User: The target is a bacterial AMP-binding enzyme C-terminal domain-containing protein.
Target sequence: MIIRGGENVYCVEVENALFTHPEVTDAAVVGIPDRILGEEVGAVIQVRSQATLSEEALRHYLSERLAAFKVPCRIEMLREPLPRNANGKILKAELKLRFIAADTPSR
Starting nanobody, numbered sequentially along the chain: QVQLQESGGGLVQAGGSLRLSCAASGRTFSLYAMGWFRQAPGKEREFVATITGIDDITYYTDSVKGRFTISRDNAKNTVYLQMNSLKPDDTAVYYCAAKDPNGPRGIPEENYAYWGQGTQVTVSS

Computed backbone of the complex, before any changes:
Amino acid sequence: MIIRGGENVYCVEVENALFTHPEVTDAAVVGIPDRILGEEVGAVIQVRSQATLSEEALRHYLSERLAAFKVPCRIEMLREPLPRNANGKILKAELKLRFIAADTPSR
Amino acid sequence: QVQLQESGGGLVQAGGSLRLSCAASGRTFSLYAMGWFRQAPGKEREFVATITGIDDITYYTDSVKGRFTISRDNAKNTVYLQMNSLKPDDTAVYYCAAKDPNGPRGIPEENYAYWGQGTQVTVSS
């Protein structure tokens, strides 16, 4: 569960909406630390190899299916598999670090 | 490892109905998300419907919504596709498929690890 500006966002609800998209192979939703909101909603998306899906198009798709505060404000789109442990669970801590590293300039 | 076998295909007049069955082998059938795909002559295989393993949550491609129903019977290790109000455009080989429960969770066919041999559905005008 992500608490964004005092509102509850359940990762599974956002992930299930993503899994209905024909170009989305896999997805994970994480909370990203934010000075103002406490957390913001981030998503890491594995897209199908021939996909032309843009981040903007994906946000639009989600806005038709989710309340506005649940739509991820941070989206990273990959063609590589998301990291999983031996039991198939996505390593969300590693994904959070990708967003934190992106907020911090190199060195 | 899951082995899948489709049945129930055939020739039907437009507006008619068919029910496809997919028998699965394996003790953990209830954990597998299952799907139906179809391939018309000269076209790429396309997604039709999926049902999740534990929650039985269903998704459909837009062209079949309201006409097709996916369901599962875990006691019989079988998934079904009820196809109503059939159109000539529904003519295709229909494939049953299963996802690895430890793998990616989206609907693209690259996520499906196990496939049946297919059953022909032909809808005549």

Reply: All structures and binding changes here are predictions from a computational model, not measurements.

User: Rank the binder mutation G106L against the starting design, our reference. Which is predicted to bind more strongly?

Reply: The reference, by a wide margin. G106, in CDR3, forms a backbone-to-backbone hydrogen bond with the target's strand residue T25. With leucine, the model cannot place the binder reliably. So close an approach probably leaves little room for a side chain.

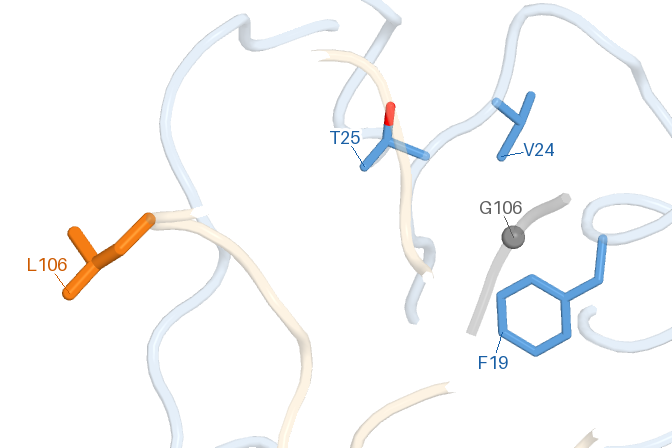
G106L overlaid on the reference pose by target F19, V24 and T25, with the old side chain gray, the new one orange and target residues blue. Only one of the repeated predictions is pictured each time, with dashes for its possible hydrogen bonds; the text counts only contacts that most of the models share.

User: What happens to predicted affinity with G53L?

Reply: It rises, and this variant becomes the reference. Neither residue at this CDR2 position keeps contact with the target, so the effect may be indirect. Elsewhere, binder E110 trades a hydrogen bond to target T25 for a salt bridge with target R48, while binder R105 approaches the similarly charged target R84.

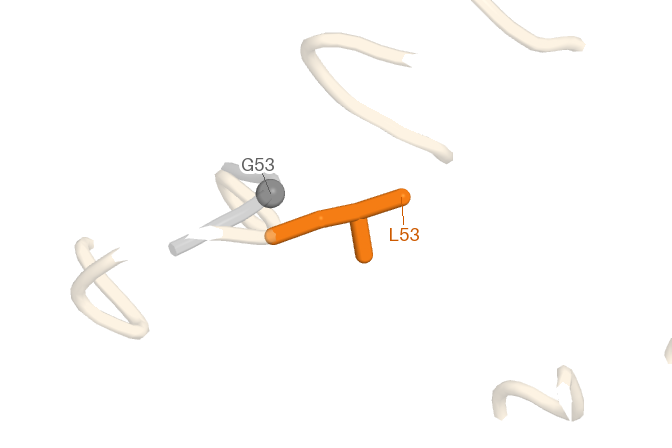
G53L, with no target residue near enough to show.

User: I only have budget for variants that improve binding. Does Y59L with E110S qualify?

Reply: It doesn't; predicted binding drops sharply. In CDR2, leucine still rests against the target's helical T20, as Y59 does. In CDR3, the short, uncharged serine loses E110's salt bridge to target R48. That loss is a plausible cause, but either mutation could contribute.

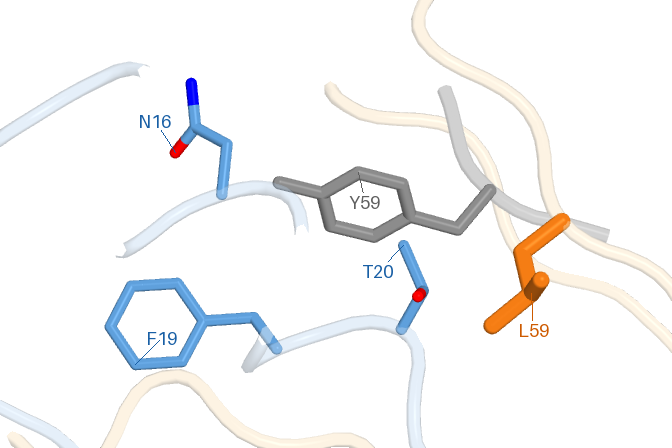
Y59L beside target N16, F19 and T20.

User: Is Y59F with G103N an improvement over the reference?

Reply: No, it's a large predicted setback. In the reference, Y59 lies against target T20 and G103, in CDR3, grazes target R84. The variant removes a hydroxyl from one and adds a polar side chain to the other. Its placement is too uncertain to say which matters.

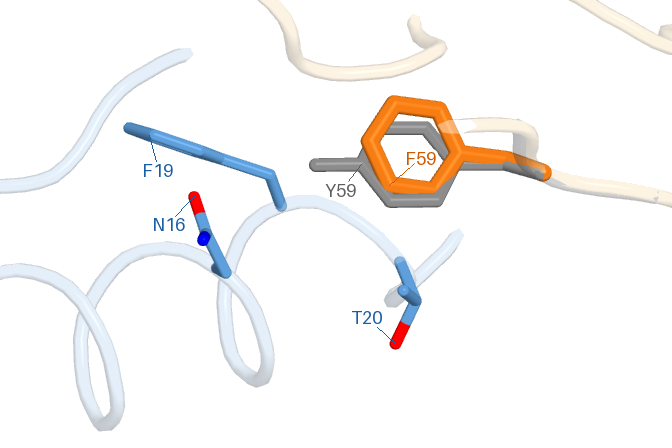
Y59F overlaid on the reference pose near target N16, F19 and T20.

User: Should I expect E110D to boost binding?

Reply: No, expect a steep decline, with no dependable modelled complex. Aspartate keeps the negative charge but is one carbon shorter, which suggests that the salt bridge to target R48 needs glutamate's reach.

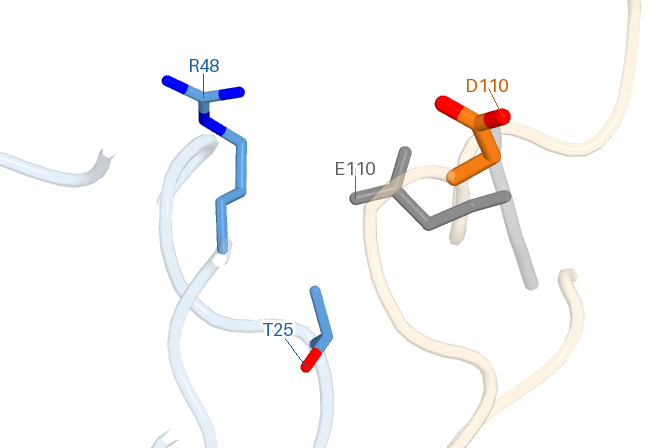
E110D with target T25 and R48.

User: How does I107V with P108F rank against the reference?

Reply: The reference is predicted to bind far more strongly. In its CDR3, I107 nestles against target T20, H21 and P22, and P108 against V24, T25 and R48. The variant has no settled position. Shrinking one side chain while replacing a rigid proline with a bulky aromatic may spoil the fit.

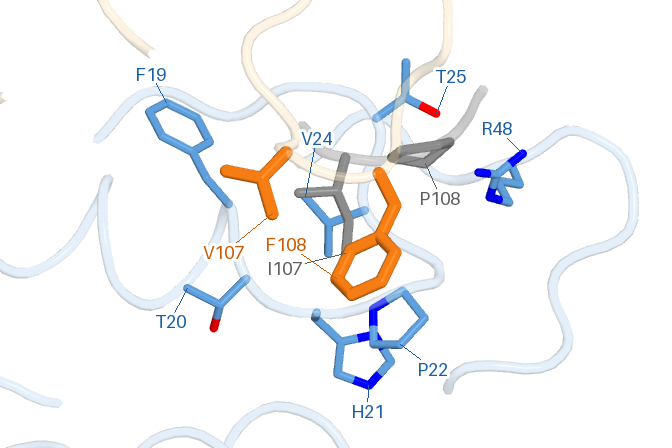
I107V and P108F among target F19, T20, H21, P22, V24, T25 and R48.

User: What do I54S and E109P together do to predicted affinity?

Reply: It rises, so both carry forward into the reference. CDR2 position 54 has no lasting target contact before or after. In CDR3, E109 has none either, while proline just brushes target R48. Proline might stiffen the loop beside E110, but neither mutation can be credited alone.

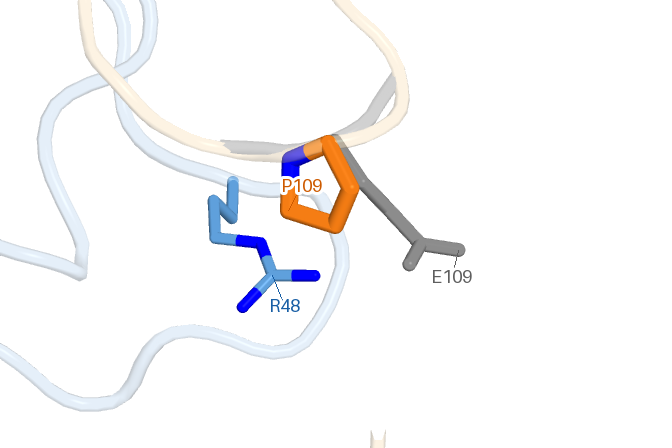
E109P near target R48.

User: Does R105Y earn a place in my budget?

Reply: It doesn't; predicted binding goes down. Tyrosine preserves this CDR3 residue's contact with target F19 and its backbone hydrogen bond to target D26. It loses contact with target R84, and that charge repulsion with it. The contacts don't clearly explain the decline, though a positive charge may help near the acidic D26.

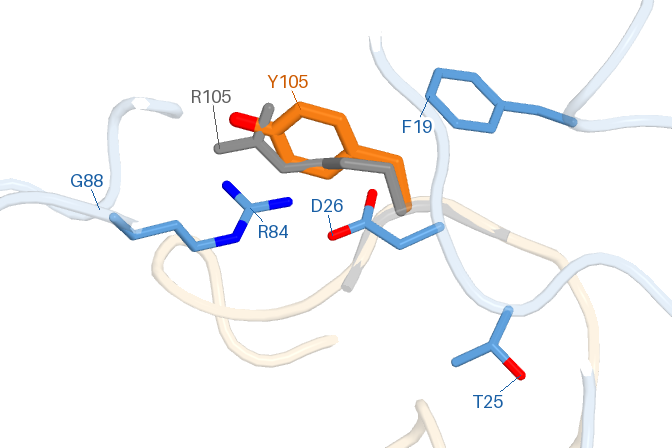
R105Y with target F19, T25, D26, R84 and G88.

User: Does G106K improve on the reference?

Reply: No, it's predicted to be much worse, and no convincing complex emerges. Lysine is flexible and charged, yet fares like leucine, pointing to crowding where glycine's backbone bonds to target T25.

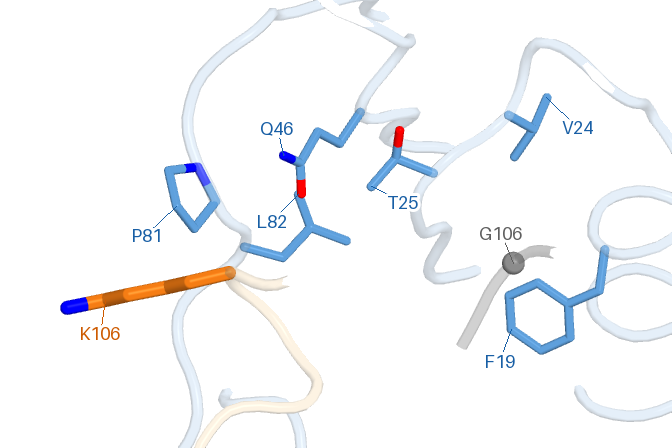
G106K overlaid on the reference pose near target F19, V24, T25, Q46, P81 and L82.

User: Should I expect a boost from P104G with I107P?

Reply: No, expect a decline. In CDR3, P104 sits against target T25 and D26, whereas glycine only skims them and R84. Proline at 107 shifts the contacts from target H21 and P22 to F19, T20 and H21. Binder R105 gains a backbone hydrogen bond with T25, but binder N102 stops resting on target G88. Moving a proline probably reshapes the loop unfavorably.

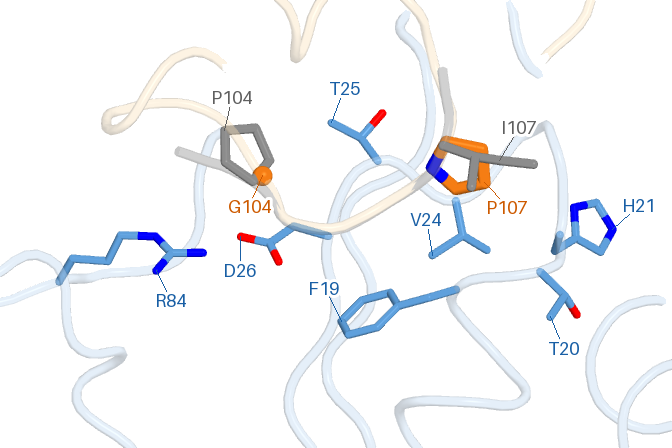
P104G and I107P with target F19, T20, H21, V24, T25, D26 and R84.

User: Which is predicted to bind more strongly, I107T with P109L or the reference?

Reply: The reference, by far. Its I107 meets target H21 and P22, and its P109 lightly touches target R48. The variant cannot be positioned with confidence. Threonine makes a nonpolar contact more polar, and leucine removes a backbone constraint; either could be responsible.

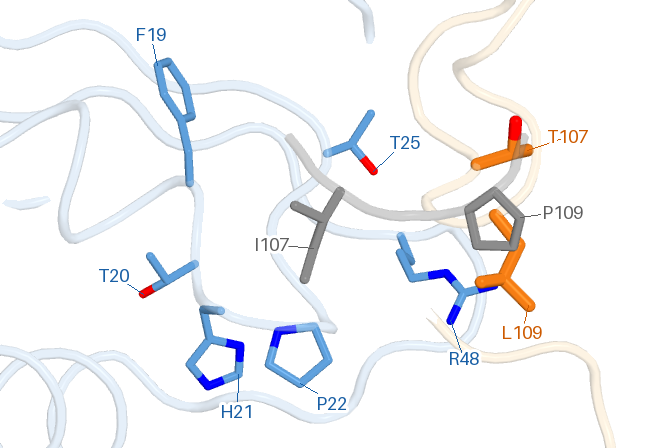
I107T and P109L overlaid on the reference pose near target F19, T20, H21, P22, T25 and R48.

User: What happens to predicted affinity with N102V?

Reply: It holds steady, so the reference stays. Valine keeps this CDR3 position against the target's loop residue G88 but loses asparagine's hydrogen bond to that backbone. Binder G103 gains a backbone hydrogen bond to target R84, which may compensate.

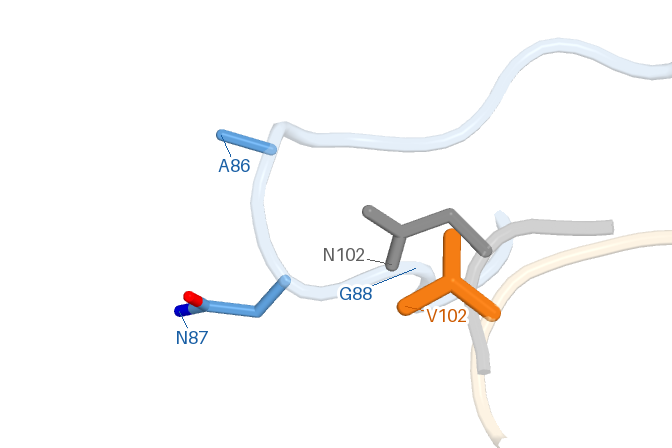
N102V beside target A86, N87 and G88.

User: Does R105K qualify for my budget?

Reply: It doesn't; predicted binding is flat. Lysine retains the contact with target F19 and the backbone bond to D26, and its charge remains near R84. Like tyrosine, it no longer rests against R84, so that contact seems dispensable. Positive charge or flexibility may be what tyrosine lacks.

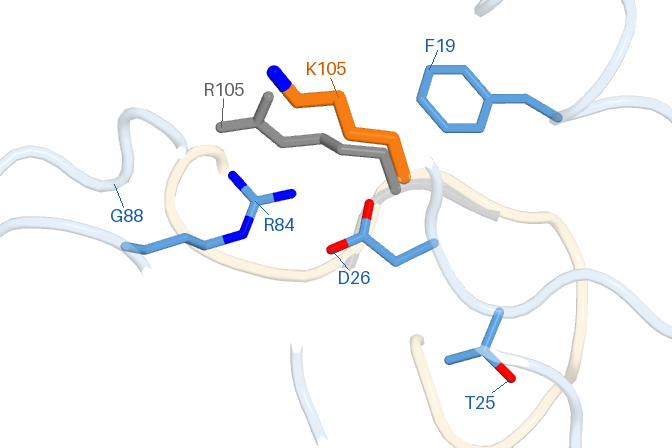
R105K with target F19, T25, D26, R84 and G88.

User: Is Y59D with P104K an improvement?

Reply: No, it's a major predicted loss, with no trustworthy binding arrangement. In the current reference, Y59 hydrogen-bonds to target N16 and lies along N16, F19 and T20, while P104 meets target T25 and D26. Both rings give way to charged side chains, which may suit these surfaces poorly, though their effects can't be separated.

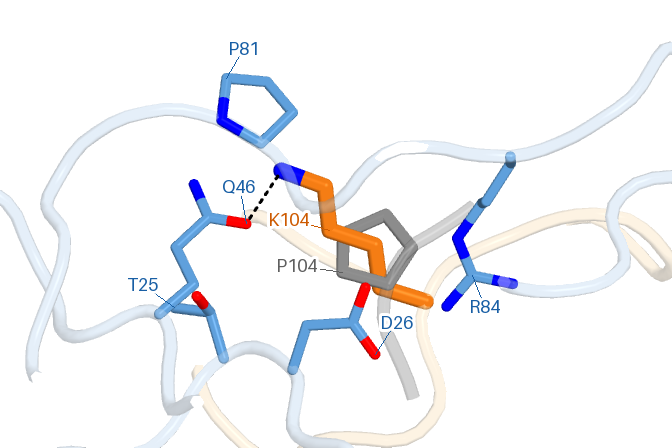
P104K with target T25, D26, Q46, P81 and R84.

User: Should I expect G106H to boost binding?

Reply: No, expect a severe decline. Once again, replacing the glycine that bonds to target T25 leaves the binder's placement unresolved. Aliphatic, charged and aromatic side chains all fare alike, suggesting a need for glycine's small size or backbone freedom.

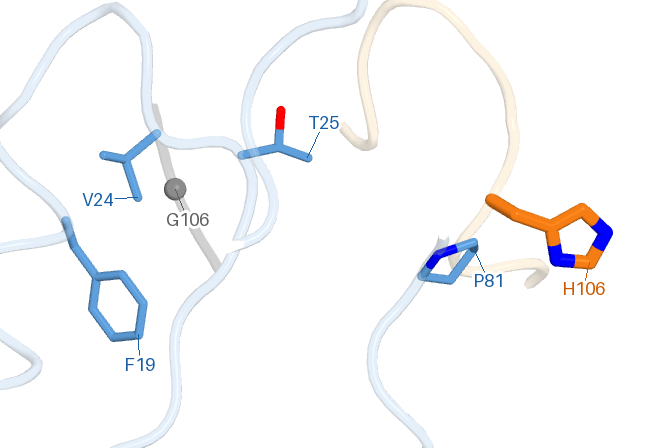
G106H overlaid on the reference pose near target F19, V24, T25 and P81.

User: Rank G103A against the reference.

Reply: The variant appears stronger in the predictions and becomes the reference. Alanine, like glycine, only grazes target R84, so the contacts don't explain the gain. Its methyl group may steady CDR3 by restricting the backbone.

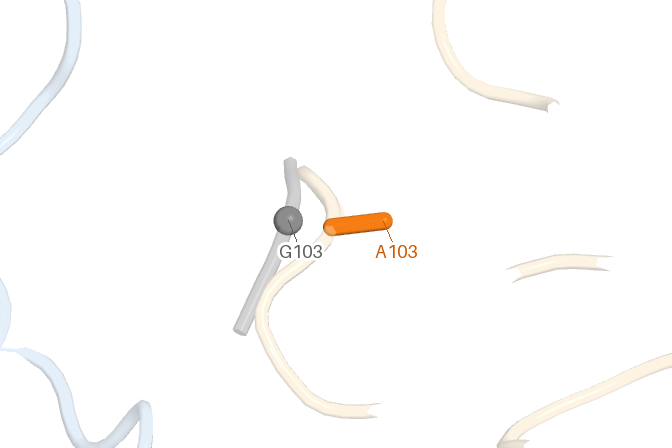
G103A, with no target residue close enough to draw.

User: Which design is best overall, and what does this target want?

Reply: The best carries G53L, I54S, G103A and E109P. It is predicted to bind far more strongly than the start, with moderate confidence in its interface.
Final sequence: QVQLQESGGGLVQAGGSLRLSCAASGRTFSLYAMGWFRQAPGKEREFVATITLSDDITYYTDSVKGRFTISRDNAKNTVYLQMNSLKPDDTAVYYCAAKDPNAPRGIPPENYAYWGQGTQVTVSS

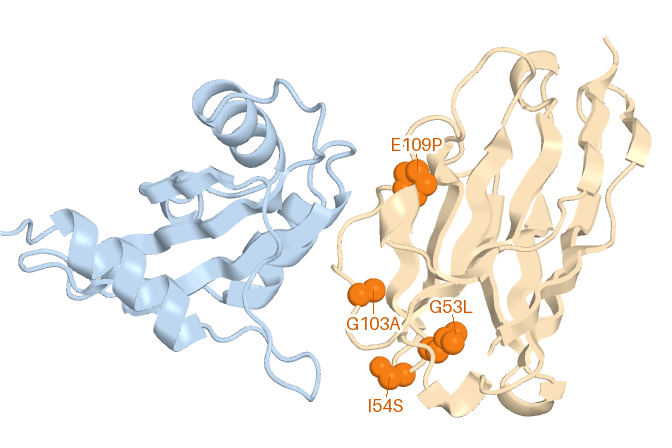
The final complex, with the target pale blue, the binder pale orange and side chains that differ from the start as orange spheres.

The predictions favor a CDR3 held closely against the target's T25 and D26, with backbone hydrogen bonds from binder positions 105 and 106, and a bond from N111 to T25's backbone. The clearest preferences are glycine at 106, glutamate at 110 to reach target R48, and arginine or lysine at 105 by target F19. Position 102 accepts asparagine or valine against target G88.

They also favor keeping nonpolar P104, I107 and P108 against the target's H21, P22 and V24 to D26, and Y59 bonded to target N16, although the steps change these binder residues only in pairs. The gains come from positions with little or no target contact: leucine at 53, alanine at 103, and serine at 54 together with proline at 109. The changes to avoid are a bulky side chain at 106, a shorter acid at 110 and tyrosine at 105.